Researcher: What is the target, and where is the site?

Modeller: It is a bacterial BrnT family toxin. The site spans its N-terminal stretch, neighbouring strands and loops, and a C-terminal helix. All structures and binding effects here are predictions, not experimental findings.

Researcher: The target sequence is: MTRHSKKRLFPEPIEFDWDEGNADKNWIRHHVSQNEAEFVFFNEPKFVFNDATHSKNEKRFVCLGKTRQGRHLFVSFIIREQKIRVISARDMTTKEHQEFDKYEKENS

The starting binder, a nanobody numbered sequentially along its chain, is: EVQLVESGGGTVQPGGSLRLSCEVSGTIGLFAAFGWDRQAPGKQRELVATINVFDDTDYADSVKGRFAISRDKDKNTVYLEMNNLKPEDTAVYYCDVQQPTRRGNYEETSWGQGTQVTVSS

This is the structural model for those sequences.
């Protein structure tokens, strides 16, 4: 009755695409370093989903997770030429943090 | 496993309204996206509306201002309010959910059997 299909989310190995267009933006706007944004993709728990509101021209995703120091980040990204290109990296809002904590508890 | 059951379809006149419902059961991840797709005979399946767990919504251009997607978290139900219906809205409407697999390497899409909406003069 209910049907299922699967589609690969990440290229492997995980590599990042940084250039002048995105390298300093998240530090300037949100004090999130490249290292912090990258760490989230290797840390657990993390949750990745399609950002349907921004996926019309190029499929955009969000990764929610924690940095090494426990900072809760919302990282928006695209896949370009088999690399992760970070579009935006910021702290989770209170609402996002609450939902993350709820599911982290349920999945521990 | 996620299970989805659509209901609420029917036949209505142009300009009419319908409310579709989708009962969702099973394990739903933190950042699952829910949606409605439709498929008319001889056409490709088309995304109609989406809503995530934060209630952020998006709509196909052809339905903006006429359709509204919503959720009831207590009932695990997703709704599609359809207003000012047109003959071109005639299709089978499917409820779906997209979420990453447990390991995060894949996105799983699940969808139900569909519910028929017919708009005829």
């Amino acid at each position: 009755m209910t049907r299922h299909s699967k589609k690969r989310l990440f290229p492997e190995p995980i590599e990042f695409d940084w250039d002048e267009g995105n390298a300093d933006k998240n530090w300037i706007r949100h004090h999130v370093s490249q290292n912090e944004a990258e760490f989230v993709f290797f840390n657990e728990p993390k949750f990745v989903f399609n950002d349907a509101t921004h996926s019309k021209n190029e499929k955009r995703f969000v990764c929610l997770g924690k940095t090494r120091q426990g900072r809760h980040l919302f990282v928006s990204f695209i896949i370009r030429e088999q690399k992760i290109r970070v579009i935006s990296a910021r702290d989770m809002t209170t609402k996002e943090h609450q939902e993350f904590d709820k599911y982290e508890k349920e999945n521990s | 496993e996620v299970q989805l059951v659509e209901s609420g379809g029917g036949t209505v006149q142009p300009g009419g309204s319908l409310r579709l419902s989708c009962e969702v059961s099973g394990t739903i991840g933190l950042f699952a996206a829910f949606g409605w797709d439709r498929q008319a005979p001889g056409k490709q399946r088309e995304l109609v509306a989406t809503i995530n767990v934060f209630d952020d919504t998006d709509y196909a251009d052809s339905v903006k201002g006429r359709f509204a997607i919503s959720r009831d978290k207590d009932k695990n139900t997703v709704y599609l309010e359809m207003n000012n219906l047109k003959p071109e809205d005639t299709a089978v409407y499917y409820c779906d959910v997209q979420q990453p697999t447990r390991r995060g390497n894949y996105e799983e899409t699940s969808w139900g059997q569909g519910t028929q909406v017919t708009v005829s003069s």

After E108A in CDR3, does it bind more or less avidly?

Modeller: The starting binder has no reliable placement, so its E108 has no known partner. Less avidly, the prediction suggests. The candidate remains unplaced, so contacts cannot explain why.

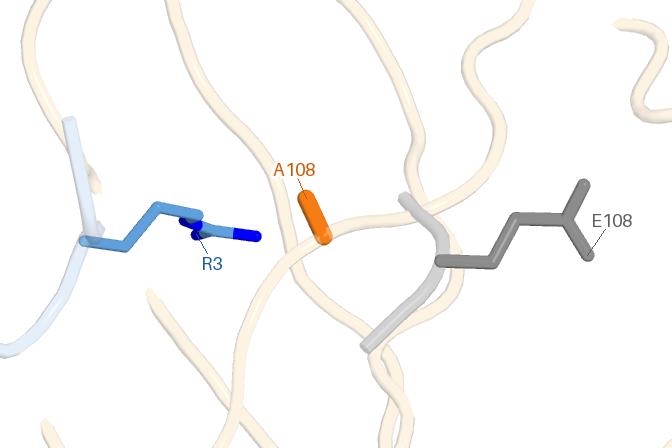
E108A near target R3, with the old binder overlaid on the new pose; close-ups show old side chains gray, new ones orange and target residues blue. Throughout, dashed lines are the polar contacts of just the one model drawn; only those that persist from model to model count as bonds in the text.

Researcher: Should I expect L30R, in CDR1, to leave binding intact or change it?

Modeller: Binder L30 likewise has no defined contacts. Expect a change for the better. Arginine lies against target F47 and Y103 and forms salt bridges with E99 and E106, probably anchoring the loop to the helix. This becomes the best design so far.

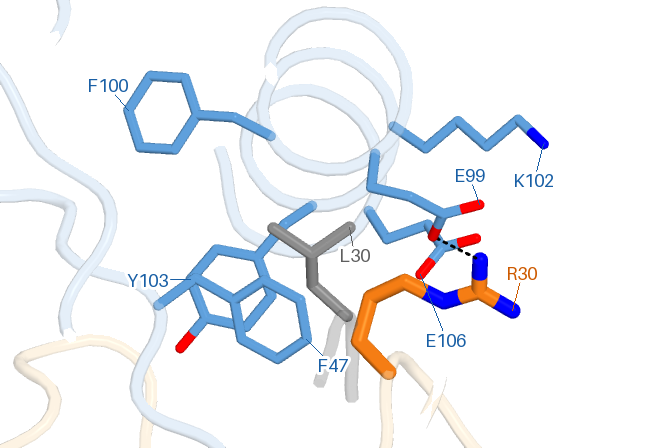
L30R beside target F47, E99, Y103 and E106.

Researcher: Does F31Y/F54Y/D58Y/G104E favour or disfavour binding?

Modeller: Binder F31 grazes target F47 and F49, and G104 skims L9, F10, K46 and V48. In CDR2, F54 rests on target F49, K95, E96 and E99, and D58 on A52. The set strongly disfavours predicted binding. No dependable pose survives, and no single mutation can be blamed.

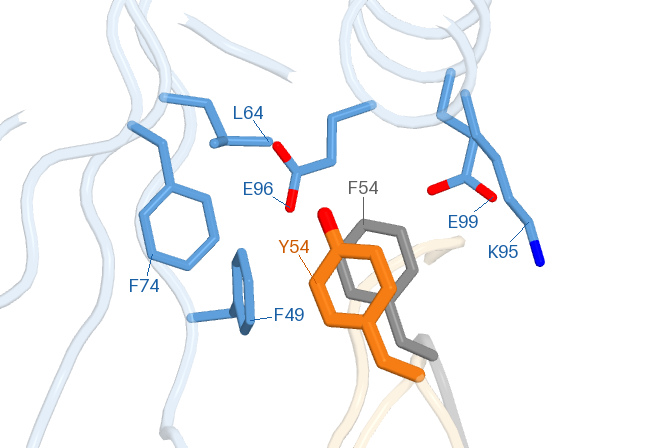
F54Y beside target F49, L64, K95 and E99.

Researcher: Does E107K leave affinity intact?

Modeller: Binder E107, in CDR3, pairs backbone to backbone with target K7. No, predicted affinity drops sharply. The pose becomes uncertain; perhaps target K7 and K59 repel the lysine.

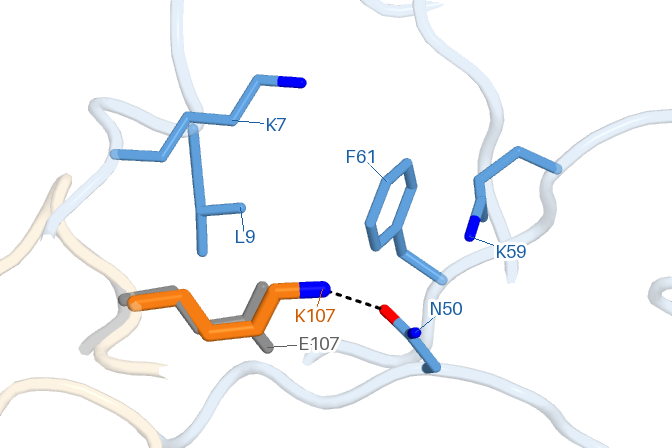
E107K beside target K7, L9, K59 and F61.

Researcher: Is P100Y a help, a hindrance or neither?

Modeller: Binder P100, in CDR3, sits against target F47. A predicted help. Tyrosine reaches target L9, V48, F49 and F61, while binder F31 settles onto F47, F49 and L64. Fuller hydrophobic burial probably outweighs a few lost contacts, and Y100 is kept.

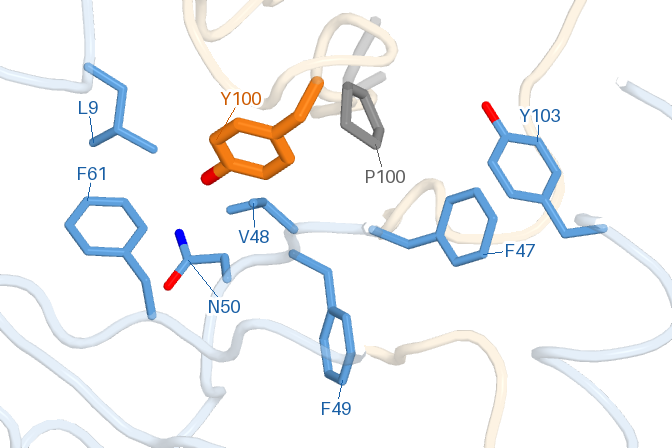
P100Y beside target L9, V48, F49 and F61.

Researcher: After D58H, is binding more or less avid?

Modeller: Binder D58 leans on target A52. Apparently neither; modelled binding looks unchanged. Histidine makes the same contact, suggesting the charge matters little. D58 stays.

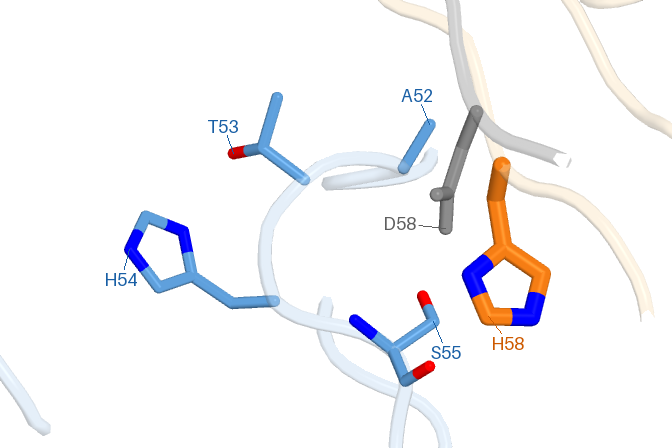
D58H beside target A52, T53 and H54.

Researcher: Should I expect F54R to change binding?

Modeller: Binder F54 lies across target F49, K95, E96 and E99. Yes, for the worse, by prediction. Arginine keeps F49 and forms a salt bridge with E96, but approaches the target's positive R90. Repulsion and lost ring packing probably outweigh the bridge.

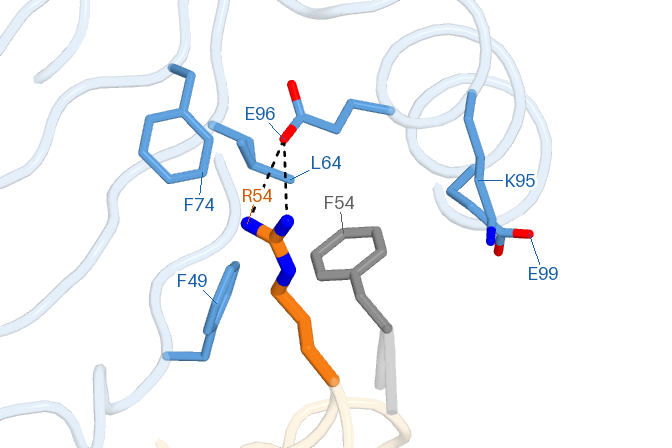
F54R beside target F49, K95, E96 and E99.

Researcher: Comment on whether F31N favours binding.

Modeller: Binder F31 now contacts target F47, F49, L64, E99 and Y103. The mutation favours predicted binding. Asparagine keeps F47 and hydrogen-bonds to the target's V48 backbone, while binder F54 gains L64. A smaller, polar residue may let its neighbours seat better. N31 is carried forward.

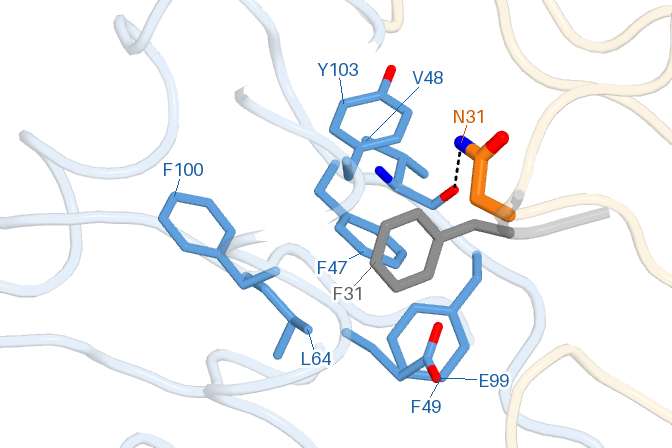
F31N beside target F47, V48 and F49.

Researcher: Does R30Y/D58F/Y106Q/E107N leave affinity intact?

Modeller: Binder R30 bridges to target E99 and E106, and D58 touches A52. In CDR3, Y106 covers target K6, K7 and R8, while E107 pairs with K7 and bridges to K59. Yes, predicted affinity is intact. The salt bridges go and Q106 loosens, but Y30 hydrogen-bonds to target E99, F58 meets T53 and H54, and the new asparagine bonds to N50. Gains may offset losses; none of these mutations is kept.

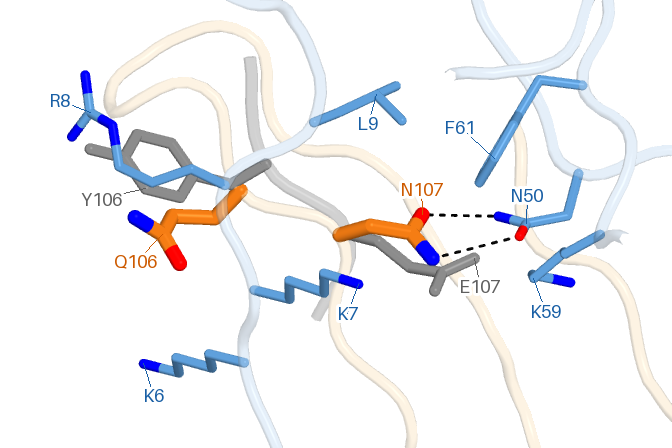
E107N and Y106Q beside target K6, K7, R8 and N50.

Researcher: What is your verdict on A33T/V53P/R102F/E107L?

Modeller: Binder A33, in CDR1, touches target N50, and V53, in CDR2, touches F49. In CDR3, R102 bonds to the backbones of target K46 and N107, while E107 holds K7 and K59. A help, as modelled. T33 adds a hydrogen bond to the target's N50 backbone, and P53 keeps F49. F102 lies against target P45, K46 and N107, and L107 retains the K7 pairing while reaching L9 and F61. Added nonpolar packing may help, though credit belongs to the group. All four enter the best design so far.

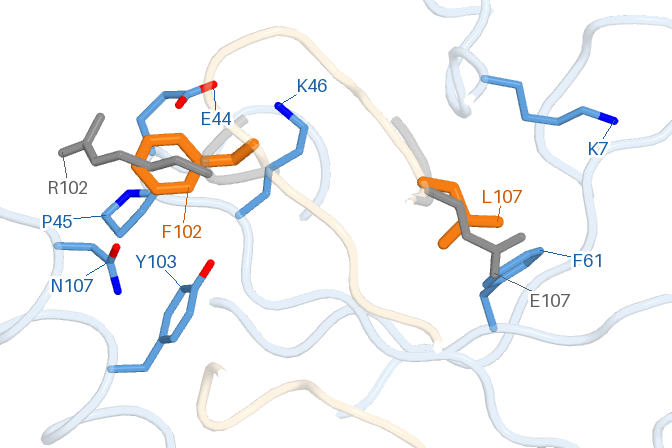
R102F and E107L beside target K7, P45, K46 and F61.

Researcher: After N52Y, does the binder hold more or less avidly?

Modeller: Binder N52, in CDR2, rests on target F49. Less avidly, the prediction suggests. Tyrosine shifts to target N50, D51 and A52, while binder D58 loses its contacts and T33 its bond to the target backbone. The ring probably crowds them.

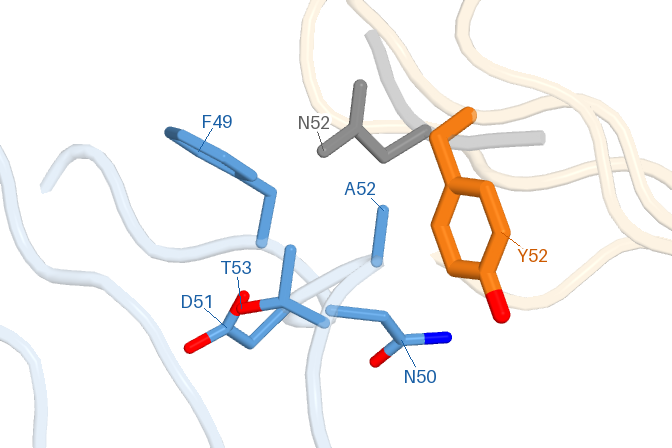
N52Y beside target F49, N50, D51 and A52.

Researcher: Should I expect T57N/Y100D/Y106W/L107K to leave binding intact?

Modeller: Binder T57, in CDR2, brushes target T53. Y100 covers target L9, F10, K46 and V48, Y106 lies on K6 and R8, and L107 holds K7, L9 and F61. Expect a large change for the worse. N57 and the new lysine find no stable partner, D100 keeps only target V48, and W106 makes glancing contact. Charges on a hydrophobic patch are a plausible cause, though not isolated.

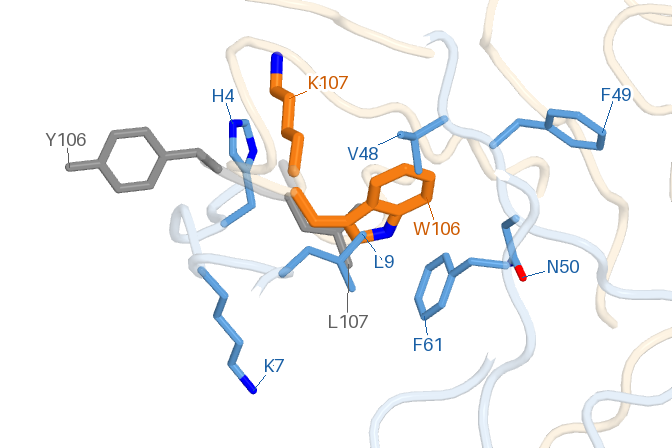
L107K and Y106W beside target K7, L9 and F61.

Researcher: Does F54H/Q98V/R103S/E108H favour or disfavour binding?

Modeller: Binder F54 spans target F47, F49, L64 and the helix. In CDR3, Q98 hydrogen-bonds to target N50, R103 bonds to the target's N107 backbone, and E108 touches K6. The set disfavours predicted binding. H54 keeps only target F49 and E99, V98 loses its bond, S103 moves to E44 and K46, and H108 stays on K6. Binder R30 also loses a salt bridge. Several losses probably contribute.

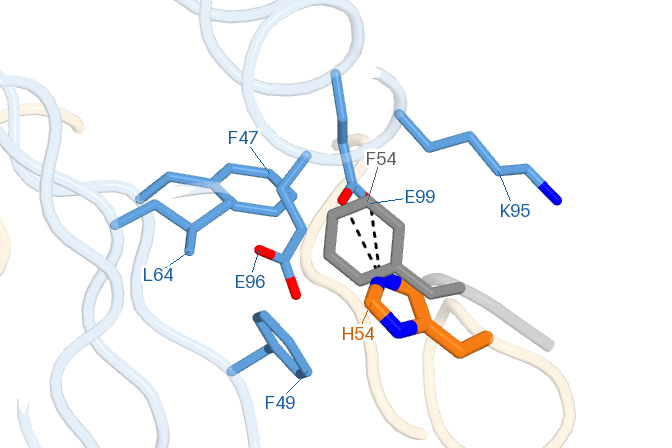
F54H beside target F47, F49, L64 and E99.

Researcher: Does T109E leave affinity intact?

Modeller: Binder T109, in CDR3, pairs with target S5 through their backbones. Yes, predicted affinity holds. Glutamate preserves that pairing, so the side chain probably matters little. T109 stays.

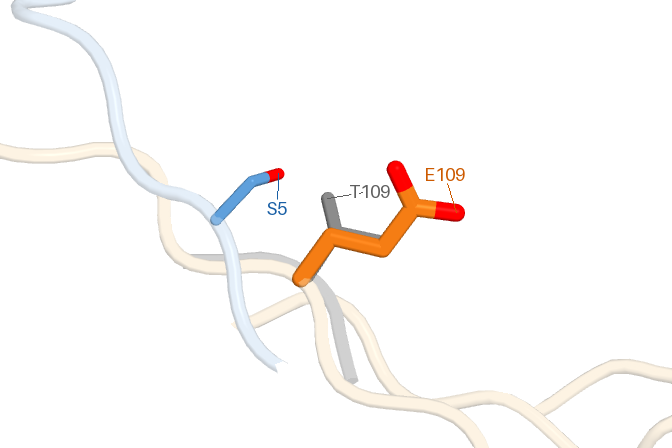
T109E beside target S5.

Researcher: Would R30T be a help, a hindrance or neither?

Modeller: Binder R30 bridges to target E99 and E106 and lies along K102 and Y103. A major hindrance, by prediction. Threonine only skims the helix, probably too short to pack or bond there.

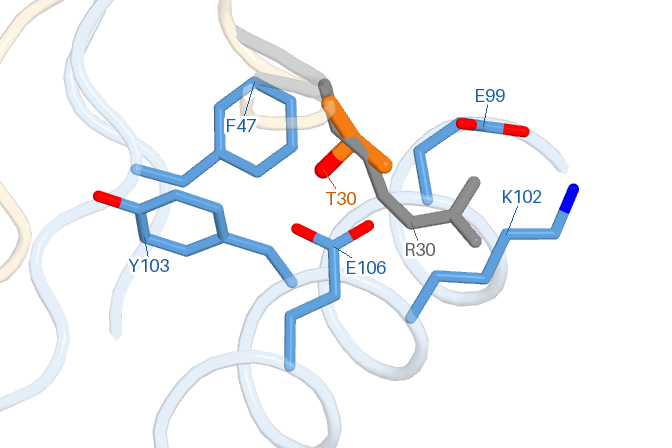
R30T beside target E99, K102, Y103 and E106.

Researcher: After D56I, is binding more or less avid?

Modeller: Binder D56, in CDR2, has no lasting target contact. Apparently neither; computed binding looks unchanged. Isoleucine just brushes target A52 and T53, probably burying too little to matter. D56 stays.

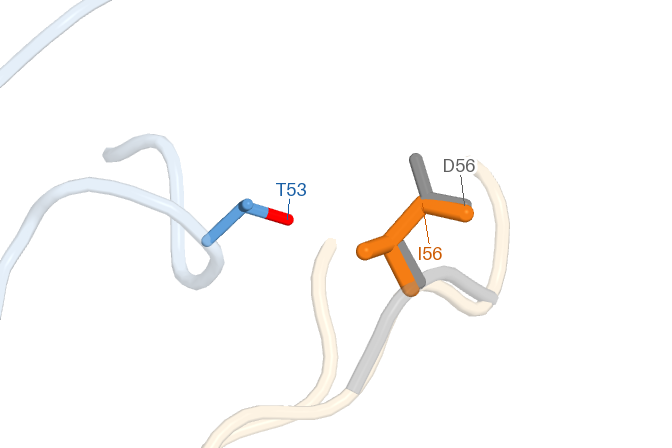
D56I beside target T53.

Researcher: Should I expect R30F/D58E/Y100P/F102R to change binding?

Modeller: Binder R30 grips the helix, and D58 touches target A52 and T53. Y100 covers target L9, F10, K46 and V48, and F102 meets P45, K46 and N107. Expect a change for the worse. F30 stays on the helix without salt bridges, E58 loosens, P100 shifts toward target F49 and F61, and the new arginine keeps only target N107. Lost bridges and aromatic packing may both contribute.

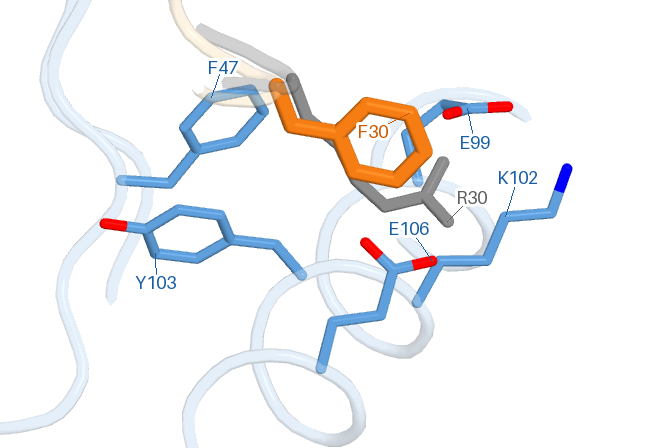
R30F beside target E99, K102, Y103 and E106.

Researcher: Which design is best overall?

Modeller: The one carrying L30R/F31N/A33T/V53P/Y100 in place of proline, together with R102F/E107L. It has a confidently modelled interface and is predicted to bind far better than the start.

Its sequence is: EVQLVESGGGTVQPGGSLRLSCEVSGTIGRNATFGWDRQAPGKQRELVATINPFDDTDYADSVKGRFAISRDKDKNTVYLEMNNLKPEDTAVYYCDVQQYTFRGNYLETSWGQGTQVTVSS

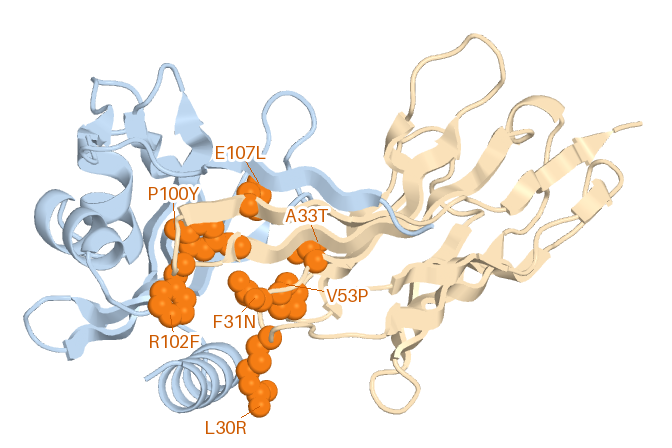
The final complex, with the target pale blue, the binder pale orange and side chains that differ from the start as orange spheres.

Researcher: What does this target want from a binder?

Modeller: The predictions favour a long side chain at binder position 30 that bonds to the helix, best supported for arginine facing target E99 and E106. They favour asparagine at 31, a compact residue at 52, phenylalanine at 54 over target F47, F49 and L64, and tyrosine at 100 against L9 and V48. Binder T33, P53, F102 and L107 are supported only as a group.

Binder positions 105, 107, 109 and 111 pair backbones with target L9, K7, S5 and R3, like an added strand, while 56, 58 and 109 tolerate the single mutations tried. The predictions argue against threonine at 30, tyrosine at 52, arginine at 54, lysine at 107 and, for reasons the contacts leave open, alanine at 108.